The starting design is a 63-residue, three-helix minibinder modelled against a gamma-glutamylcyclotransferase family protein from Paenibacillus.

Target sequence: MDNGISLVFVYGTLLSGECNHRPYLAASKRVGGPARLAAQLWDTGHSYPAVVMDASIRDAARFVRGELYRVTRQTLTRLDELEDYYGPGAINEYERIEAEVEVEVEGEATGARHRAWVYVYVSPPPQGQRIDSGDWRSYRSEGYN

Starting binder: PARESRAARRARGEGPTPGDRALDAIREALRLIREELGLPSTSPVVQTVLVARRLIKQALEEQ

Structure prediction before any mutation:
């Protein structure tokens, strides 16, 4: 693991109950309850989301809702392939960055803090739309019947 | 979720399928096009090709 981080924050198709969860994370231990990340969530326009960490558009009052998992190096390698991350300087759809993630306690802003990997877009997706709630699961259910 | 991903096959030590090789070829084509046109990795064109590749990858895994 780079820099010793073994946690991954997920917020889209890897969430429990979403299509990529079982193939990639079923054997991984979830850490704590609901988690959140200070960032913007975007619909890419292609039925999957991206967190955007562009500092020029970052709003500290916005949060992305997600889940935190402890993963092996092997699982992290499989996640990198899913997200098309091939390392620094490569052609990557998602970049894998370190970020601080909070585990929520019944709506309180103060929870346990963890350093975790997150797959992000560097810039807003060109055909995308921001998801103001930061909650992919809710957004998907409201937009699809 | 019985679909088999490249990551799952790689975890078992298996080599690339023809579909895996096609997806790798798309990345190489993008690299060559980026070099020829001087496109930064953050350009909308590069992002669009990578999204298209992901949609193809998902279709291959859903069969």
């Amino acid at each position: 693991m780079d820099n010793g981080i073994s946690l991954v924050f997920v917020y889209g198709t890897l969430l429990s109950g979403e299509c990529n969860h079982r193939p990639y994370l079923a054997a991984s231990k979830r850490v704590g309850g609901p988690a959140r990340l200070a960032a913007q969530l975007w619909d890419t326009g292609h039925s999957y989301p991206a967190v955007v960490m562009d500092a020029s558009i970052r709003d500290a009052a916005r949060f992305v809702r997600g889940e935190l998992y402890r993963v092996t190096r092997q699982t992290l390698t499989r996640l990198d392939e899913l997200e098309d991350y091939y390392g620094p300087g490569a052609i990557n759809e998602y970049e894998r960055i370190e970020a601080e993630v909070e585990v929520e306690v019944e709506g309180e802003a103060t929870g346990a803090r963890h350093r975790a990997w997150v797959y992000v877009y560097v810039s807003p997706p060109p055909q995308g739309q921001r998801i103001d709630s930061g909650d992919w699961r809710s957004y998907r259910s409201e937009g699809y019947n | 979720p019985a679909r088999e991903s490249r990551a799952a096959r790689r975890a078992r030590g298996e080599g690339p399928t023809p579909g895996d090789r096609a997806l790798d070829a798309i990345r190489e084509a993008l690299r060559l096009i980026r070099e020829e046109l001087g496109l930064p990795s953050t350009s909308p064109v590069v992002q669009t090709v990578l999204v298209a590749r992901r949609l193809i990858k998902q279709a291959l895994e859903e069969q």

Helix 3 of the binder runs from target P126 past H46 to an acidic patch, where binder R53, R54 and K57 meet target E83, D84 and E93. Helix 2 rests against target Y86 and I91, while helix 1 reaches target R78 and E81.

Every structure and outcome here reflects a prediction model's view, not a laboratory measurement. Each trial makes substitutions in the incumbent, the best binder so far, and is compared with it.

## Trial 1

Problem: What follows from R to V at position 53, in helix 3?

Solution: Predicted affinity falls sharply. Arginine forms a salt bridge with target D84, which a short, uncharged valine cannot supply. The model finds no reliable placement for the variant, and the starting design stays.

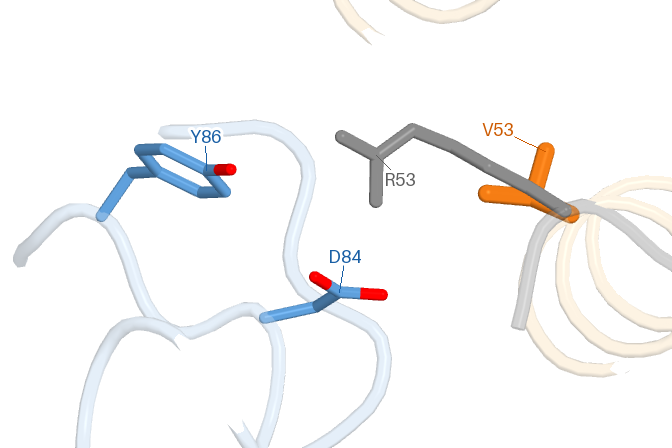
R to V at position 53, overlaid on the incumbent's pose, with the old side chain gray, the new one orange, and target D84 and Y86 blue. The close-ups each come from a single predicted structure, whose polar contacts are dashed; the text follows the consensus of the predictions, so the two can differ.

## Trial 2

Problem: How does the binder fare with P to G at position 1, its first residue, and R to N at position 54, in helix 3?

Solution: The pair is predicted to impair binding. Binder P1 has no stable contact, but R54 lies against target Y48 and Y94, bonds to the backbone of L82 and E83, and pairs with the charges of E83 and E93. Losing that network probably explains the variant's uncertain pose.

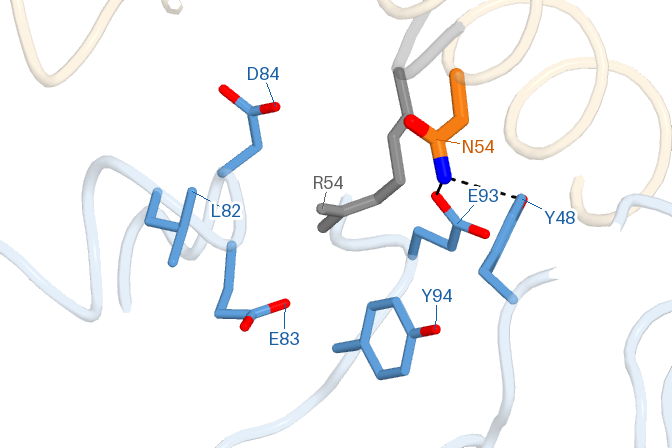
R to N at position 54, among target Y48, L82, E83, E93 and Y94.

## Trial 3

Problem: What happens with L to Y at position 30 in helix 2, T to A at position 42 in the following loop, and R to N at position 54?

Solution: The set is predicted to be strongly deleterious, and its placement is unresolved. In the incumbent, L30 grazes target I91 and T42 rests on target V122. Disturbing these may compound the loss of binder R54, though their effects cannot be separated.

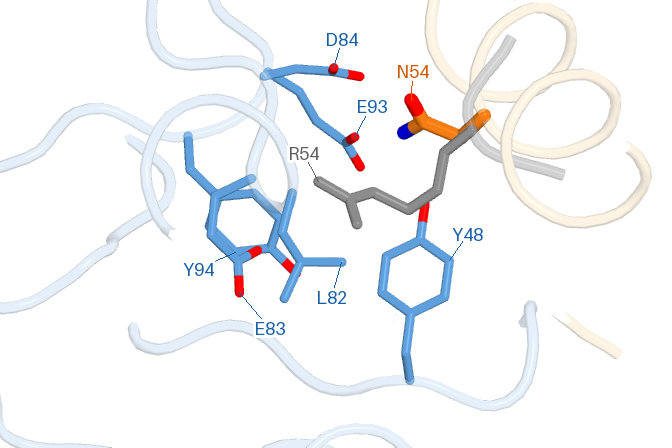
R to N at position 54, overlaid on the incumbent's pose near target Y48, E83 and E93.

## Trial 4

Problem: What do V to Y at position 51 and R to N at position 53, both in helix 3, do together?

Solution: By the model, this variant is far less likely to bind. Asparagine lacks the charge to pair with target D84, and tyrosine may crowd target H46, where valine sits. Without a dependable pose, both explanations remain inferences.

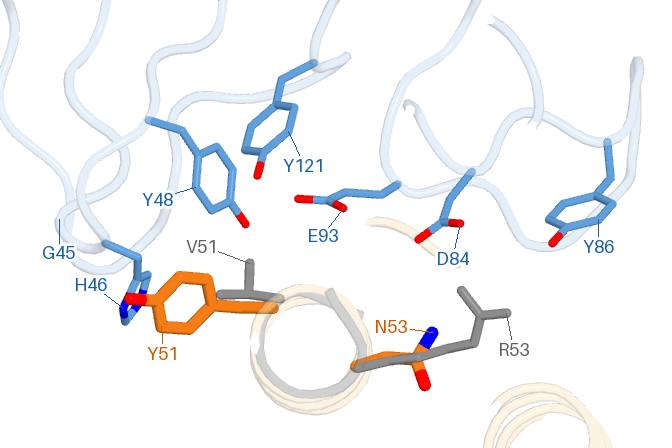
V to Y at position 51 and R to N at position 53, overlaid on the incumbent's pose near target H46, Y48, D84 and Y86.

## Trial 5

Problem: How does R to I at position 53 compare with the incumbent?

Solution: Predicted affinity falls, and the binder's position becomes uncertain. Isoleucine, like valine, cannot form the salt bridge to target D84, which suggests that a hydrophobic side chain is a poor match here.

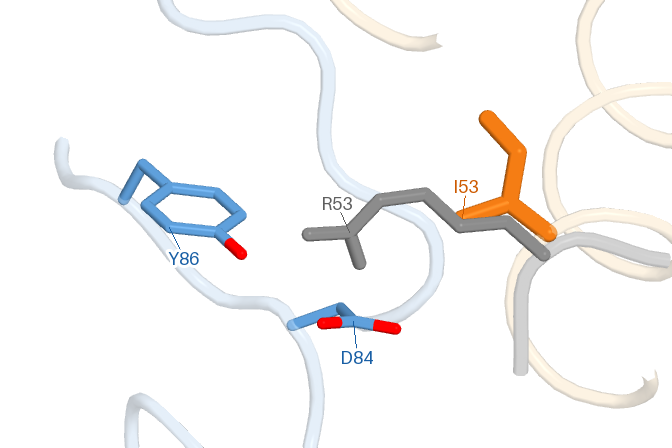
R to I at position 53, beside target D84 and Y86.

## Trial 6

Problem: What comes of S to R at position 5, in the opening loop, and A to G at position 11, in helix 1?

Solution: The pair is predicted to be neutral, so the incumbent stays. Serine's hydrogen bond to target Y24 becomes a glancing touch, position 11 loses its faint contact with target Q74, and binder A7 loses its backbone bond to target E81. These contacts seem to contribute little.

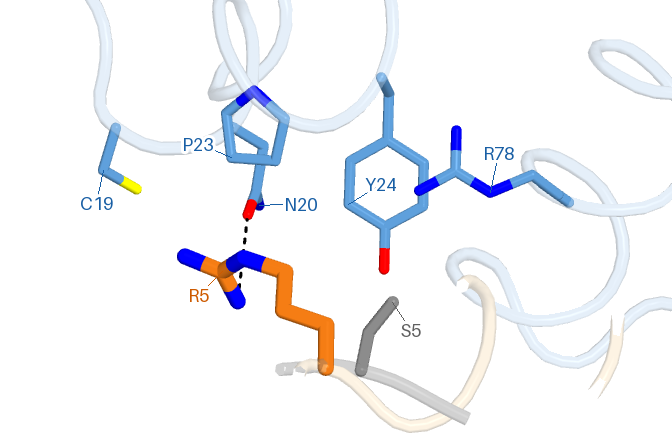
S to R at position 5, near target C19, P23 and Y24.

## Trial 7

Problem: What is the effect of L to F at position 50, in helix 3?

Solution: The substitution is predicted to be harmful. Leucine fits against target I91 and E93. A larger, rigid ring may not suit that space, though the variant is too uncertainly placed to show a clash.

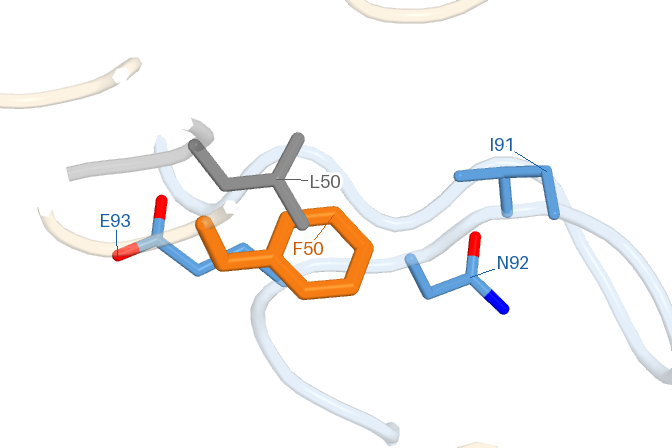
L to F at position 50, beside target I91, N92 and E93.

## Trial 8

Problem: How does K to F at position 57, late in helix 3, turn out?

Solution: Predicted affinity falls steeply, with no settled pose. Lysine bonds to the backbone of target E81 and L82 and forms a salt bridge with D84. A phenyl ring can do neither, which likely accounts for the loss.

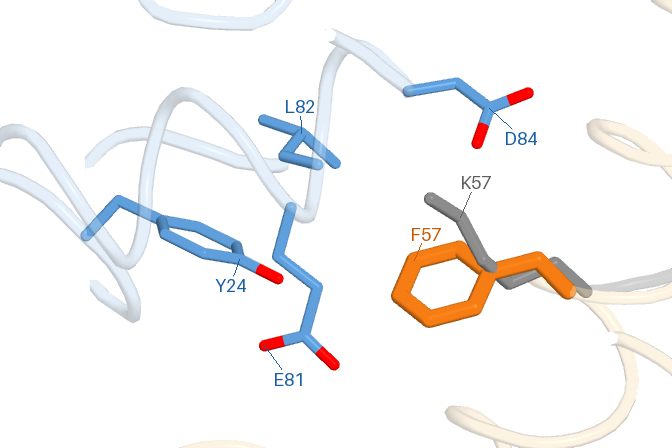
K to F at position 57, near target E81, L82 and D84.

## Trial 9

Problem: What results from L to Y at position 55 and K to P at position 57, both in helix 3?

Solution: They are predicted to impair binding severely. Leucine leans on target H46, but the model cannot reliably place its replacement. Proline removes lysine's charge and tends to break helices, so it is a plausible cause, although tyrosine may contribute.

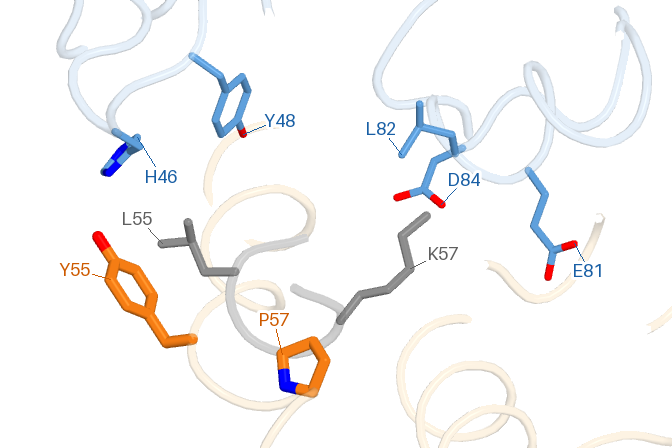
L to Y at position 55 and K to P at position 57, overlaid on the incumbent's pose near target H46, E81 and D84.

## Trial 10

Problem: What happens with E to A at position 36 in helix 2, plus Q to R at position 47 and T to R at position 48 in helix 3?

Solution: Predicted affinity rises, and all three substitutions enter the new incumbent. Binder R47 keeps glutamine's contact with target P126 and adds hydrogen bonds to the backbone of N92 and E93. Binder R48 lies against target P126 and Q127, where threonine only brushes P126. Position 36 has no stable contact either way, and binder A7 loses its bond to target E81. The arginines' reach plausibly helps, but no substitution is tested alone.

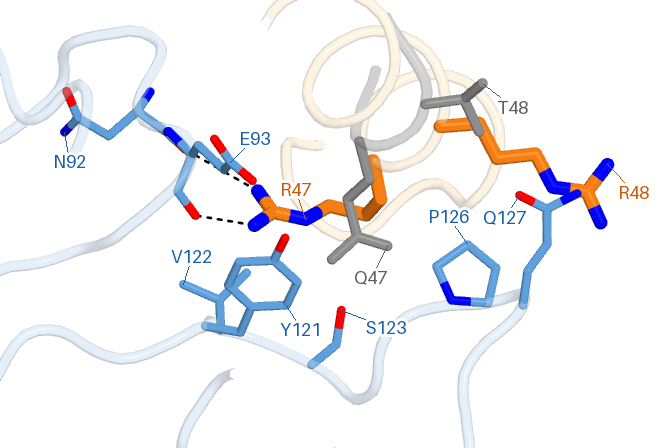
Q to R at position 47 and T to R at position 48, with target N92, E93, P126 and Q127.

## Trial 11

Problem: How does the binder respond to A to S at position 8 in helix 1, R to Q at position 47, and R to I at position 53?

Solution: It is much less likely to bind, by the model, and has no clear pose. Binder A8 makes no lasting contact, whereas R47 bonds to the target backbone and binder R53 now engages target Y86 as well as D84. Removing both arginines is the likely cost.

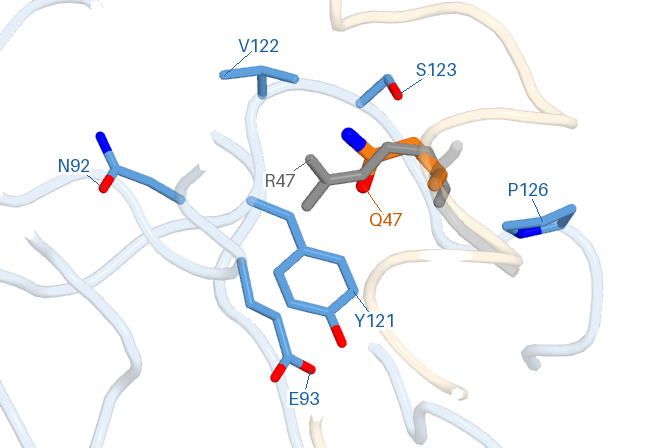
R to Q at position 47, near target N92, E93 and P126.

## Trial 12

Problem: What follows from R to K at position 47 and R to K at position 53?

Solution: The pair is predicted to be very harmful, leaving the placement unresolved. The arginines bond to target N92 and E93, and to D84 and Y86, respectively. Lysine keeps the charge, so arginine's reach or broader hydrogen-bonding group probably matters at one or both positions.

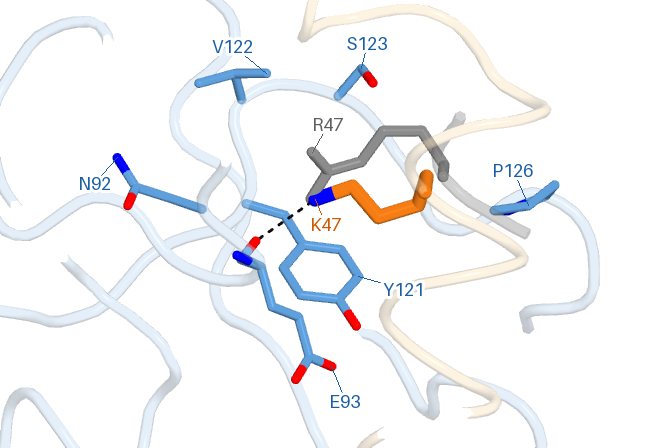
R to K at position 47, near target N92, E93 and P126.

## Trial 13

Problem: What do S to I at position 5 and R to I at position 27, the latter in helix 2, produce?

Solution: Predicted affinity falls greatly, and no trustworthy pose emerges. Binder S5 bonds to target Y24, while binder R27 lies along target Y86 and bonds to the backbone of I91. Isoleucine's side chain makes neither bond. Since trial 6 tolerates losing serine, position 27 is the likelier cause.

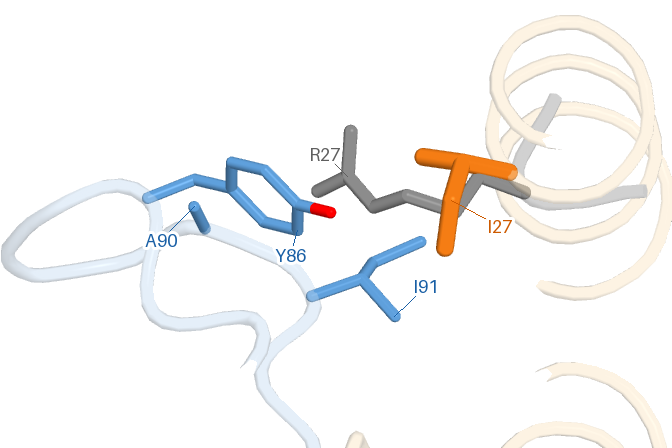
R to I at position 27, beside target Y86, A90 and I91.

## Trial 14

Problem: How does T to V at position 42, in the loop before helix 3, fare?

Solution: It is predicted to be deleterious. Valine preserves the contact with target V122, but binder R47 shifts from target N92 and E93 to Y121 and S123, and binder R54 loses a salt bridge it makes with target D84 in the incumbent. Threonine and valine are similar in shape, so the hydroxyl may help position this region.

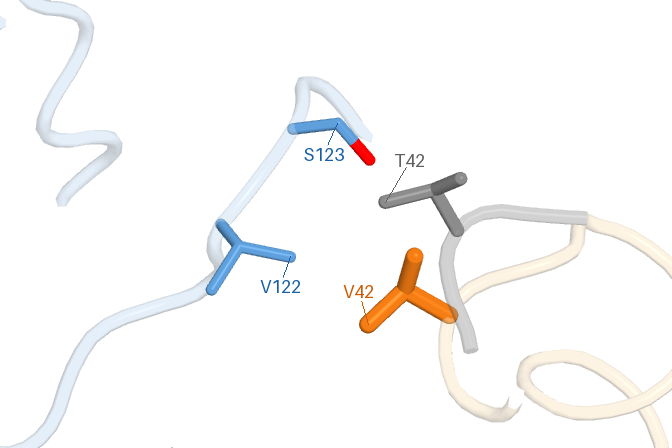
T to V at position 42, beside target V122 and S123.

## Trial 15

Problem: What comes of R to M at position 3, in the opening loop, and L to I at position 30, in helix 2?

Solution: By the model, binding becomes less likely. Position 3 has no stable contact in either design. Binder L30 now sits against target I91, and isoleucine loses that contact, suggesting that the branching of the side chain matters.

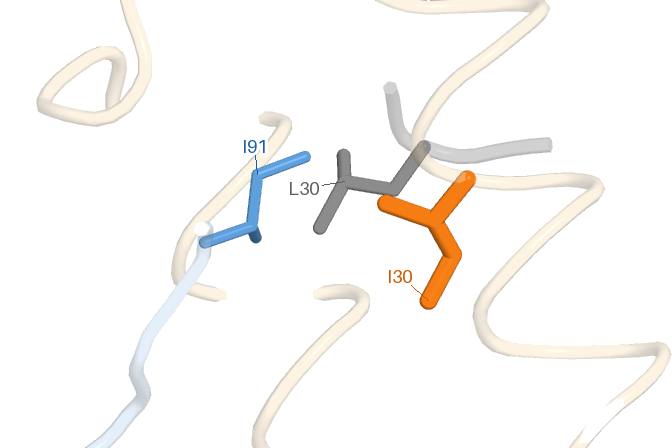
L to I at position 30, beside target I91.

## Trial 16

Problem: What is the effect of K to S at position 57?

Solution: It is predicted to impair binding greatly. Serine keeps none of lysine's bonds to target E81, L82 and D84. Binder R10 also loses a salt bridge to target E81, and binder R47 again shifts toward target S123. Together with trial 8, this points to a need for a long, positive side chain.

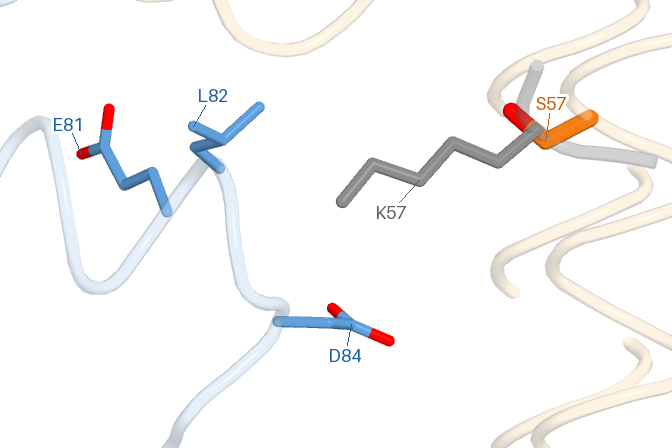
K to S at position 57, near target E81, L82 and D84.

## Trial 17

Problem: What happens with A to P at position 2, in the opening loop, and A to E at position 8, in helix 1?

Solution: The pair is predicted to be beneficial and is carried forward. Neither alanine has a stable contact, nor does the proline. Glutamate, however, forms a salt bridge with target R78, and binder T42 gains contact with target S123. The new charge pair is a plausible reason, though proline could also stiffen the loop.

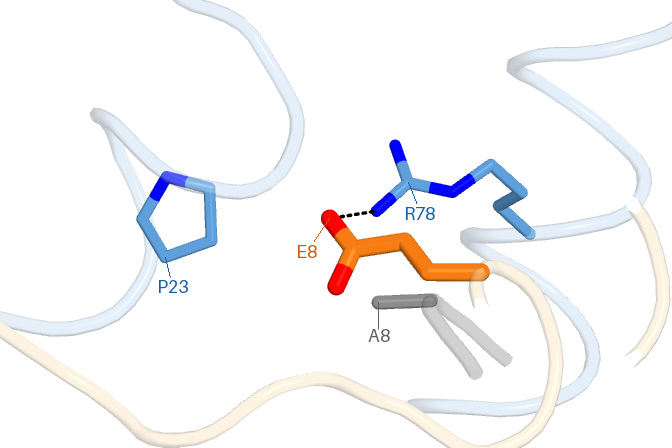
A to E at position 8, near target P23 and R78.

## Trial 18

Problem: How does V to I at position 51, in helix 3, turn out?

Solution: It is predicted to improve binding and joins the incumbent. Both side chains rest on target H46. Binder T42 gains a backbone hydrogen bond to target S123, while binder R47 loses its bond to target N92. The extra carbon may fill space better, but the contacts do not settle why.

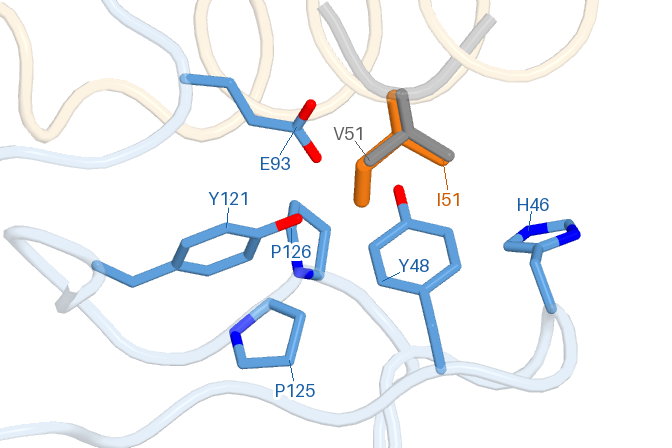
V to I at position 51, among target H46, Y48, Y121 and P126.

## What the predictions favor

The best design comes from trial 18 and has far higher predicted affinity than the start, with a confidently modelled interface. It carries the new residues P2, E8, A36, R47, R48 and I51.

Final binder: PPRESRAERRARGEGPTPGDRALDAIREALRLIREALGLPSTSPVVRRVLIARRLIKQALEEQ

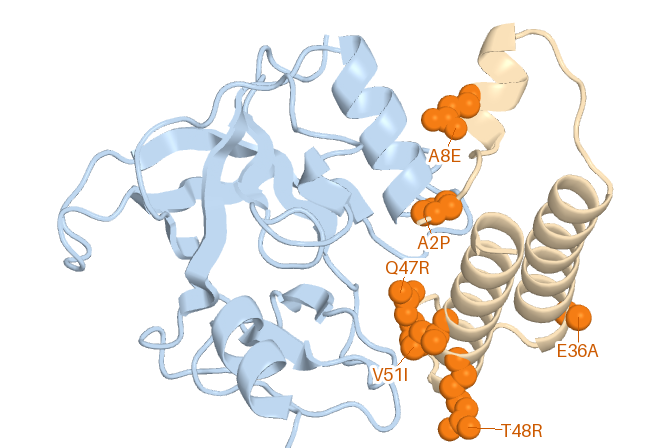
The final complex, with the target pale blue, the binder pale orange, and side chains that differ from the start as orange spheres.

The predictions favor long, positive side chains on helix 3. Binder R53, R54 and K57 match the target's acidic patch at E83, D84 and E93, while binder R47 and R48, introduced together, extend over target P126. Around them, the model prefers aliphatic residues of a particular shape: binder L30 against target I91, binder L50 against target N92 and E93, and binder I51 alongside L55 against target H46. Threonine suits position 42, and arginine probably suits position 27. Glutamate at position 8 is less certain, since its salt bridge is not among the final design's stable contacts.

The predictions argue against uncharged residues at positions 53, 54 and 57, lysine at both 47 and 53, phenylalanine at 50 and valine at 42. This target appears to need reach and hydrogen-bonding geometry as well as complementary charge.